Designing a minibinder for the ferric uptake regulation protein

The target is the ferric uptake regulation protein from Actinomycetota: MIVVAKPLRTTKQRTAILGALESAQDFMTAQQLHDLLRADGESVGLATVYRNMQPLVDAGLVDVIITDSGEAIYRQCTTESHHHHLVCRTCGKTIEFLPPELEGWANKVAEENGFTQIEHTLEIFGLCPDCSASSAAK

The starting binder has 76 residues: SPPRRRLRFFLKDENGNIIQLGFFSNASVESVKKLIESLAPLMRSFERVRVIVNDRKEVTFKKGELDLEEIYRLIQ

Co-folded model of the target and the binder:
């Protein structure tokens, strides 16, 4: 084990990142996560946040969505089971869901068209009640 | 074996709400074309459809402008 050369600070840094995501429970960009960490007094750099995102996603600890604008947003993964997200496109408020009828449709479409070992995603972006009220006031 | 293919669909309605669908599988060109044909009725009902192939090639259609041949060219 390469303990001396391995990043003990990276382990501490991952813990801080996961703690911030756990507290927020919302999808956020790496920049927003970094802003949150700084506000909490952490000295984690933005580059360190970016470097840790993919390993955390690969480990199943963080969910990632690539938005319509092409930007990645991240959230703590709280379950090992398959799940989908309803996300406020303005504030990132998130509701997890697993709609049985839509799952059935997605699986049927894939199977009928010769896909095997398919992975699928379904994510829905809209406005939460608070953001919807703000938008309607204009 | 066929290559890993990644398809993402961003389906936007007139209110700005988006359904994002992703399909990731080792699949032939013909299987991908069949998938796209199966999704076409759904895609036609949206104000804007954006399709991204393998995180690199993309095309966008407004309502009434969906053209499956443009999507097929991205798969080739």

The binder's second strand pairs with a target strand through backbone hydrogen bonds to Glu119, Thr121, Glu123 and Phe125. On one side, the target offers a largely hydrophobic surface that includes Trp105, Val109, Ala110, Phe115 and Leu122. On the other, it presents Ile66, Thr67 and the acidic Asp68.

All structures and binding changes here are computed predictions, not measurements. Each mutant is made from the best design so far, the baseline, and compared with it. Mutations always refer to the binder.

What happens with I18E in the second strand and R48N in the third?

Result: The modelled interaction gets much weaker, and the baseline stays. Ile18 lies against target Asp68 and Phe125, while Arg48 forms a salt bridge with that aspartate. The mutant cannot be placed reliably, but adding a negative charge and removing a positive one beside an acid plausibly creates repulsion.

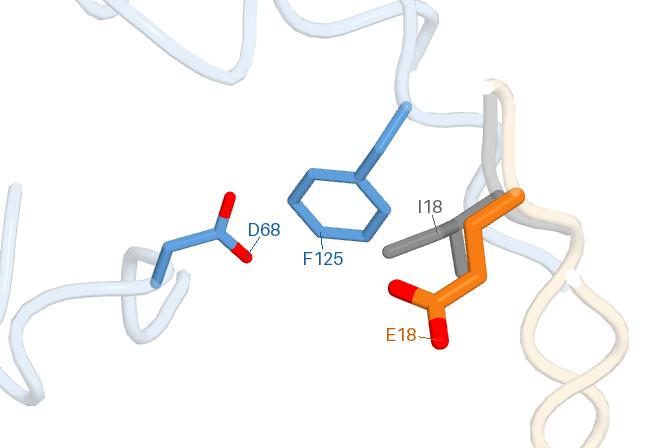
I18E near target Asp68 and Phe125, with the old side chain gray, the new one orange and target residues blue. Each close-up shows one of several predicted models, with close polar atoms joined by dashes; the text counts only contacts that most of the models share.

How about F10R in the first strand with G16Q in the second?

Result: This mutant is predicted to bind far worse and is dropped. In the baseline, Phe10 covers target Thr67 and Asp68, and the Gly16 backbone hydrogen-bonds to target Arg89. Arginine near an aspartate sounds attractive, but no dependable arrangement emerges to show what either new residue does.

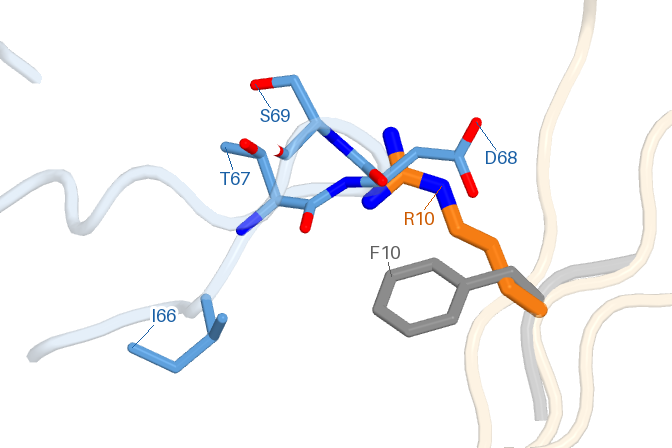
F10R, overlaid on the baseline pose, near target Thr67 and Asp68.

Suppose the same two strands receive F10E and G22F?

Result: The pair is expected to hurt greatly and is discarded, its position on the target uncertain. Glutamate would put an acid where Phe10 meets target Asp68. Gly22 bonds through its backbone to target Thr121, so a bulky ring there may crowd the paired strands.

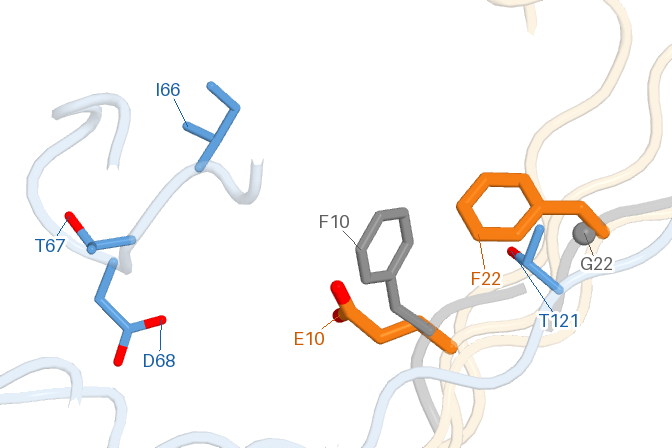
G22F and F10E with target Thr67, Asp68 and Thr121.

What do A27K in a loop and L39I in the first helix do?

Result: Predicted binding falls sharply, so the baseline stands. Ala27 ordinarily touches target Phe115, and Leu39 meets target Trp105. With no trustworthy mutant complex, we can only infer that the added charge, or branching nearer the helix backbone, suits these aromatic partners poorly.

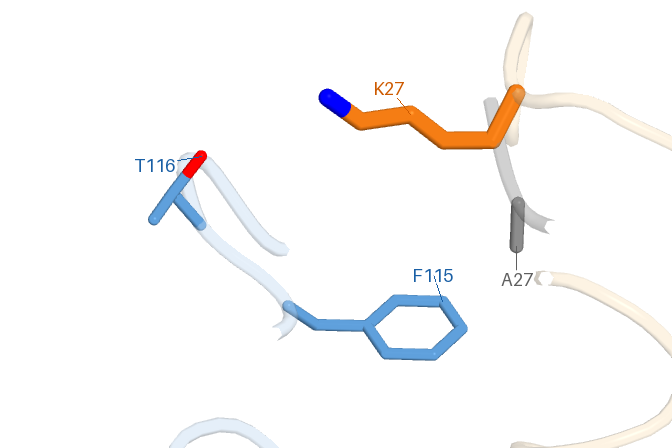
A27K beside target Phe115 and Thr116.

How does F10Y fare alongside I19K in the second strand?

Result: The modelled interaction is far weaker, and neither mutation is kept. Tyrosine adds only a hydroxyl to the ring beside target Thr67 and Asp68, and Ile19 merely grazes target Glu123 and Ile124. These contacts do not explain why the mutant finds no convincing placement.

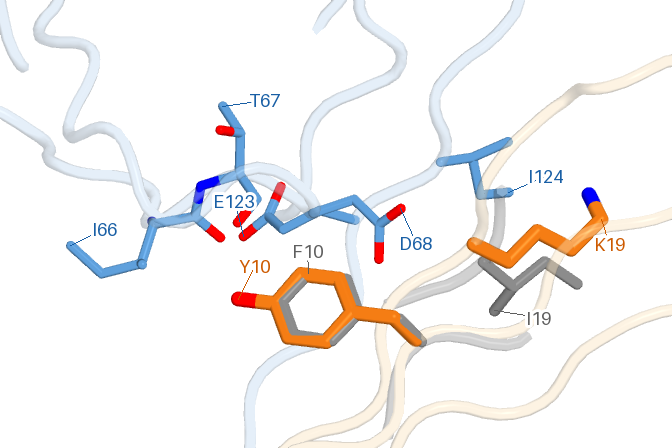
F10Y and I19K, overlaid on the baseline pose, with target Thr67, Asp68, Glu123 and Ile124.

What follows from F23W in the second strand and S38F in the first helix?

Result: The modelled interaction gets stronger, and this mutant becomes the baseline. Where Phe23 rests on target Ile118, Trp23 also reaches Ala106, Val109, Ala110 and Phe115. Binder position 38 trades a hydrogen bond to target Asn113 for packing against Trp105. Binder Asn26 gains a backbone bond to target Thr116, though some contacts elsewhere lapse. The larger rings probably cover the hydrophobic surface more fully, but their contributions cannot be separated.

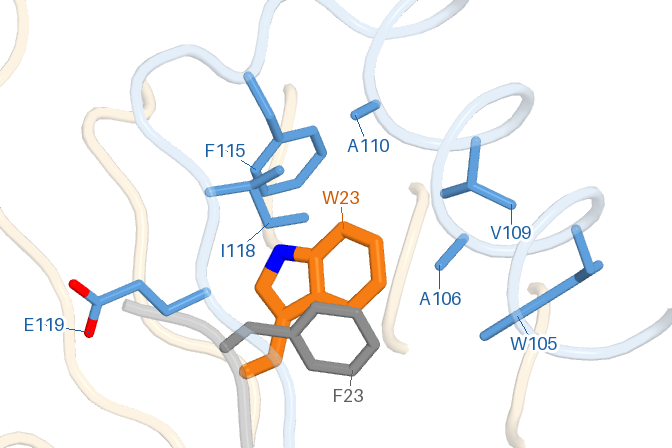
F23W among target Ala106, Val109, Ala110, Phe115 and Ile118.

Farther along the second strand, what about F24Y and S25G?

Result: The pair is expected to help, and both join the baseline. Tyr24 keeps its predecessor's backbone bond and packing with target Glu119, while Gly25 largely gives up serine's contacts with target Phe115 and Ile118. Binder Trp23 also leaves those two residues but gains a hydrogen bond to the target Ala106 backbone. Binder Leu7 reaches target Phe115, and binder Arg4 loses its salt bridge to target Glu119. The benefit may come from neighbours settling differently.

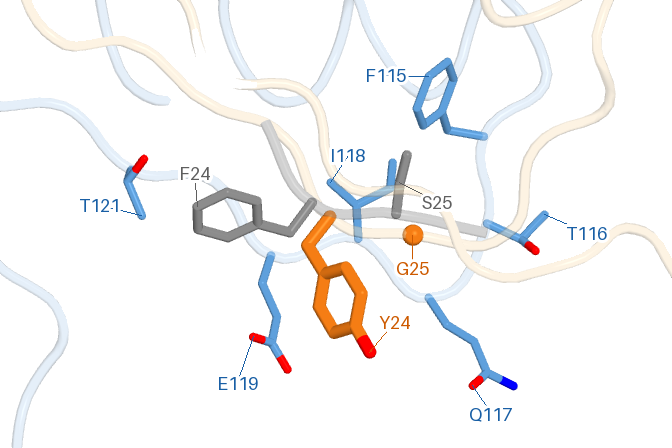
F24Y and S25G with target Phe115, Ile118 and Glu119.

What if the second strand takes Q20M and the first helix F38Q?

Result: Predicted binding is about unchanged, so the baseline stays. Met20 keeps the backbone bond to target Glu123, but exchanges glutamine's hydrogen bonds to target Ile66 and Asp68, and its contact with Phe125, for packing on Ile65 and Glu123. Gln38 loses target Trp105, retains Val109 and hydrogen-bonds to Asn113. These polar and hydrophobic trades may roughly cancel.

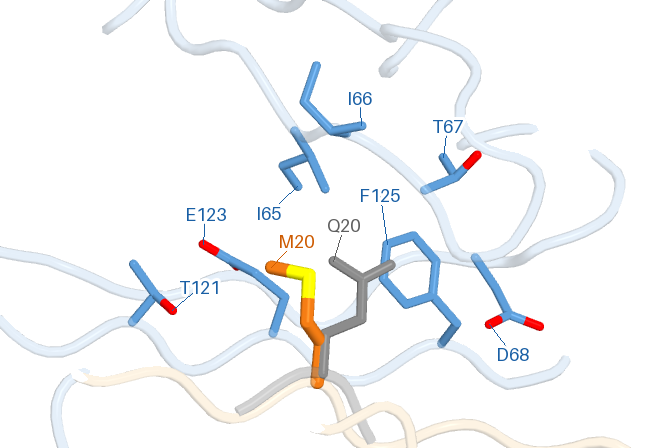
Q20M with target Ile65, Ile66, Asp68, Glu123 and Phe125.

Which way does F10V go with L35W in the first helix?

Result: The mutant is predicted to bind much worse and is set aside. Val10 holds target Asp68 but loses Thr67. Trp35 adds target Val109 to leucine's contact with Phe115, yet binder Trp23 loses its hydrogen bond to target Ala106, and binder Leu7 leaves Phe115. Perhaps a second tryptophan crowds this patch, or valine covers too little.

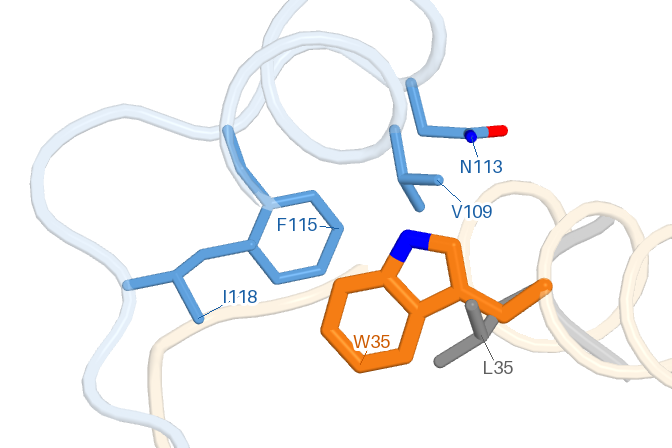
L35W near target Val109, Asn113, Phe115 and Ile118.

What is the effect of L21E in the second strand and R50E in the third?

Result: The modelled interaction weakens drastically, and both are rejected. Leu21 sits against target Trp105 and Leu122, while Arg50 holds target Asp68 by a salt bridge and a hydrogen bond. The mutant's placement is unresolved, but burying one acid and setting another beside an aspartate are both likely to be costly.

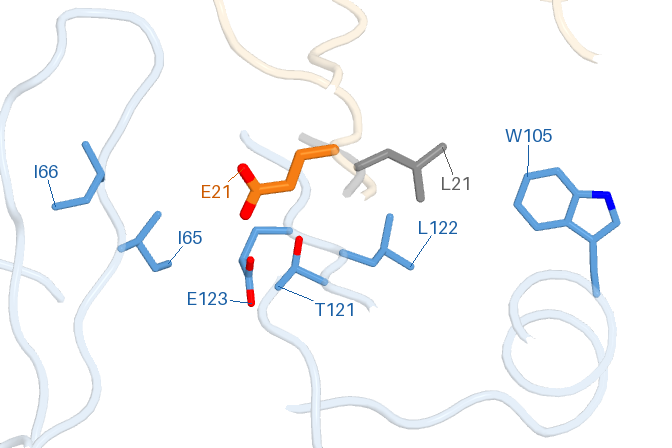
L21E, overlaid on the baseline pose, near target Trp105 and Leu122.

Where do Y24S and L35M take the design?

Result: It is predicted to bind better, making this the new baseline. Ser24 gives up ring packing on target Glu119 but keeps the backbone bond, and binder Arg4 regains its salt bridge there. Met35 extends beyond target Phe115 to Val109 and Ala110, and binder Leu39 also reaches Val109. Flexible methionine may fill space that rigid tryptophan fits poorly, although serine could share the credit.

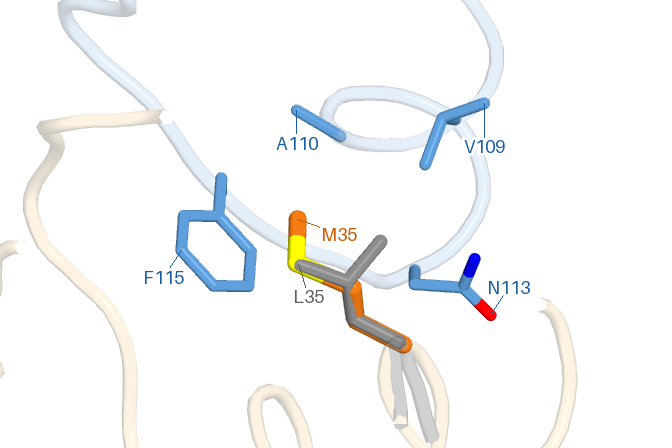
L35M with target Val109, Ala110, Asn113 and Phe115.

What should we expect from W23I with V32I in the first helix?

Result: Predicted binding is far poorer, and the baseline holds. Trp23 spans target Trp105, Ala106, Val109, Ala110 and His120, whereas Ile23 only brushes the surface and lacks the ring NH for a hydrogen bond. Ile32 touches target Phe115 just as valine does, so losing tryptophan is the likelier cause.

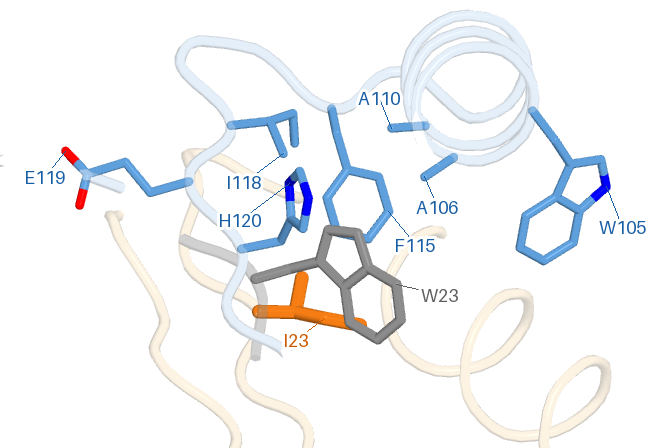
W23I among target Trp105, Ala106, Ala110 and His120.

How does the binder respond to L7E in the first strand with G16F?

Result: These mutations are expected to hurt badly and are not carried forward. Leu7 leans on target Phe115, while Gly16 scarcely meets target Arg89. No reliable complex emerges. The charge may suit the hydrophobic patch poorly, or position 16 may need glycine's backbone freedom, which would also fit G16Q.

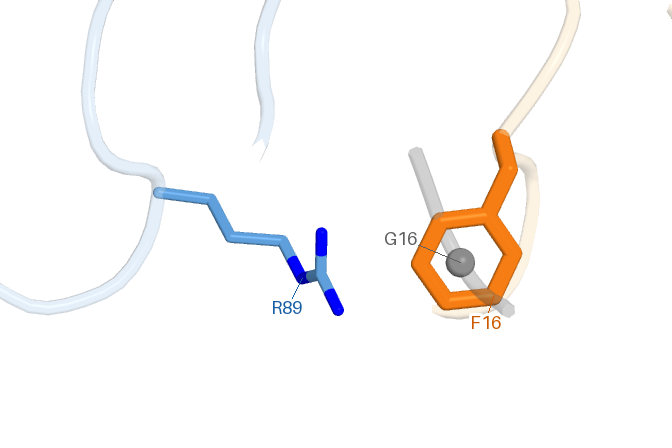
G16F, overlaid on the baseline pose, beside target Arg89.

What comes of pairing F10M with L39V?

Result: The modelled interaction gets weaker, so the baseline remains. Met10 preserves phenylalanine's contact with target Asp68, but Val39 loses leucine's hold on target Trp105 and Val109. Binder Leu21 also slips from target Leu122. Taken with L39I, this suggests that leucine's reach and shape matter at position 39.

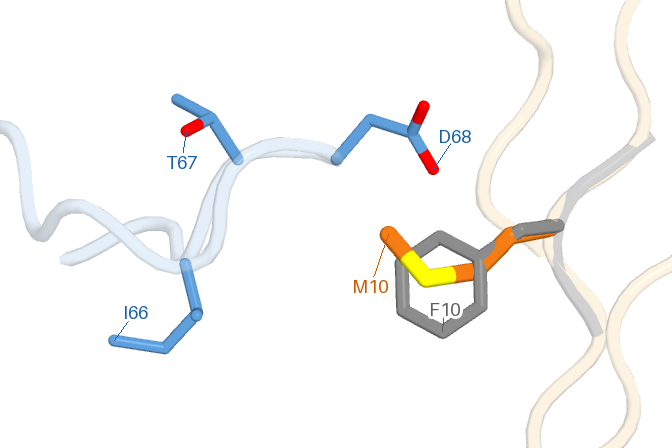
F10M beside target Ile66, Thr67 and Asp68.

And what of G22E together with R48E?

Result: The mutant is predicted to bind far worse and is discarded. Glu22 keeps the strand pairing with target Thr121 but loses glycine's additional hydrogen bond to it. Glu48 forfeits the salt bridge to target Asp68, and binder Phe10 and Ile18 lose that aspartate too. Charge repulsion may loosen this whole side of the interface.

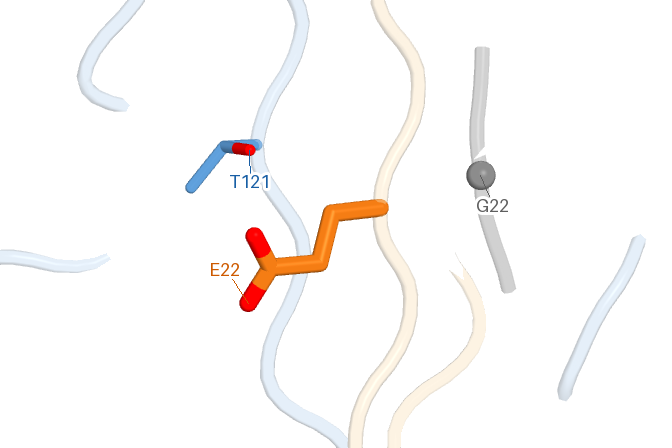
G22E beside target Thr121.

What difference do R8K in the first strand and L21M make?

Result: The modelled interaction stays about the same, and the baseline is retained. Lys8, like arginine, hardly reaches target Ile66. Met21 keeps leucine's packing against target Trp105 and Leu122, suggesting that this position accepts another hydrophobic side chain of similar size.

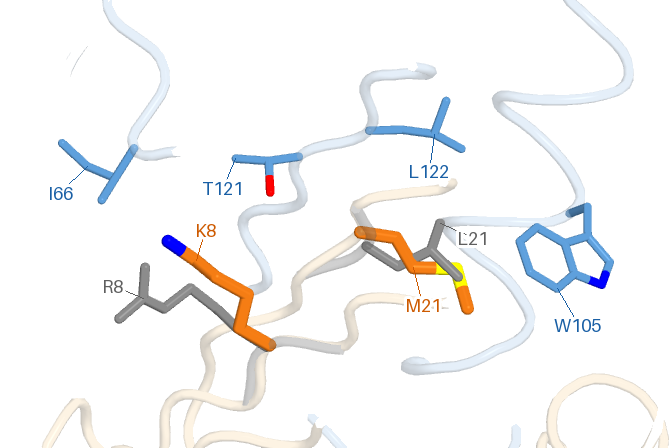
L21M and R8K with target Ile66, Trp105 and Leu122.

The best design overall comes from the Y24S and L35M mutant. It differs from the start by F23W, F24S, S25G, L35M and S38F, and is predicted to bind far better, with a confidently modelled interface.

Its sequence is: SPPRRRLRFFLKDENGNIIQLGWSGNASVESVKKMIEFLAPLMRSFERVRVIVNDRKEVTFKKGELDLEEIYRLIQ

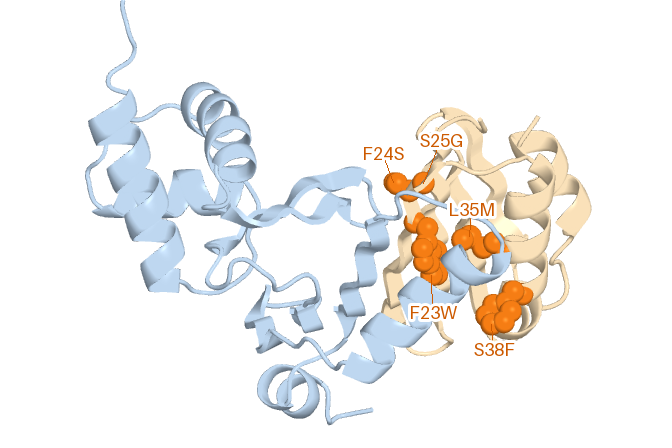
The final complex, with the target pale blue, the binder pale orange and side chains that differ from the start as orange spheres.

So what does this target want from a binder? Because the mutations come in pairs, preferences at single positions are inferences. The predictions favor a strand whose backbone at positions 18, 20, 22 and 24 pairs with target Phe125, Glu123, Thr121 and Glu119. Glycine suits positions 16 and 22, and small residues serve at 24 and 25.

Against the hydrophobic surface, they favor binder Trp23, supported by Leu7, leucine or methionine at 21, a flexible Met35 and Leu39. Binder Phe38 fits here too, although glutamine is tolerated alongside Q20M. Around target Asp68, they favor packing from binder Phe10 and Ile18 and positive charge from Arg48 and Arg50.

The changes to avoid, by these predictions, are acids near target Asp68, charges against the hydrophobic surface and, in the binder, replacing Phe10, adding side chains at 16 or 22, shrinking Trp23, or placing tryptophan at 35 or a beta-branched residue at 39.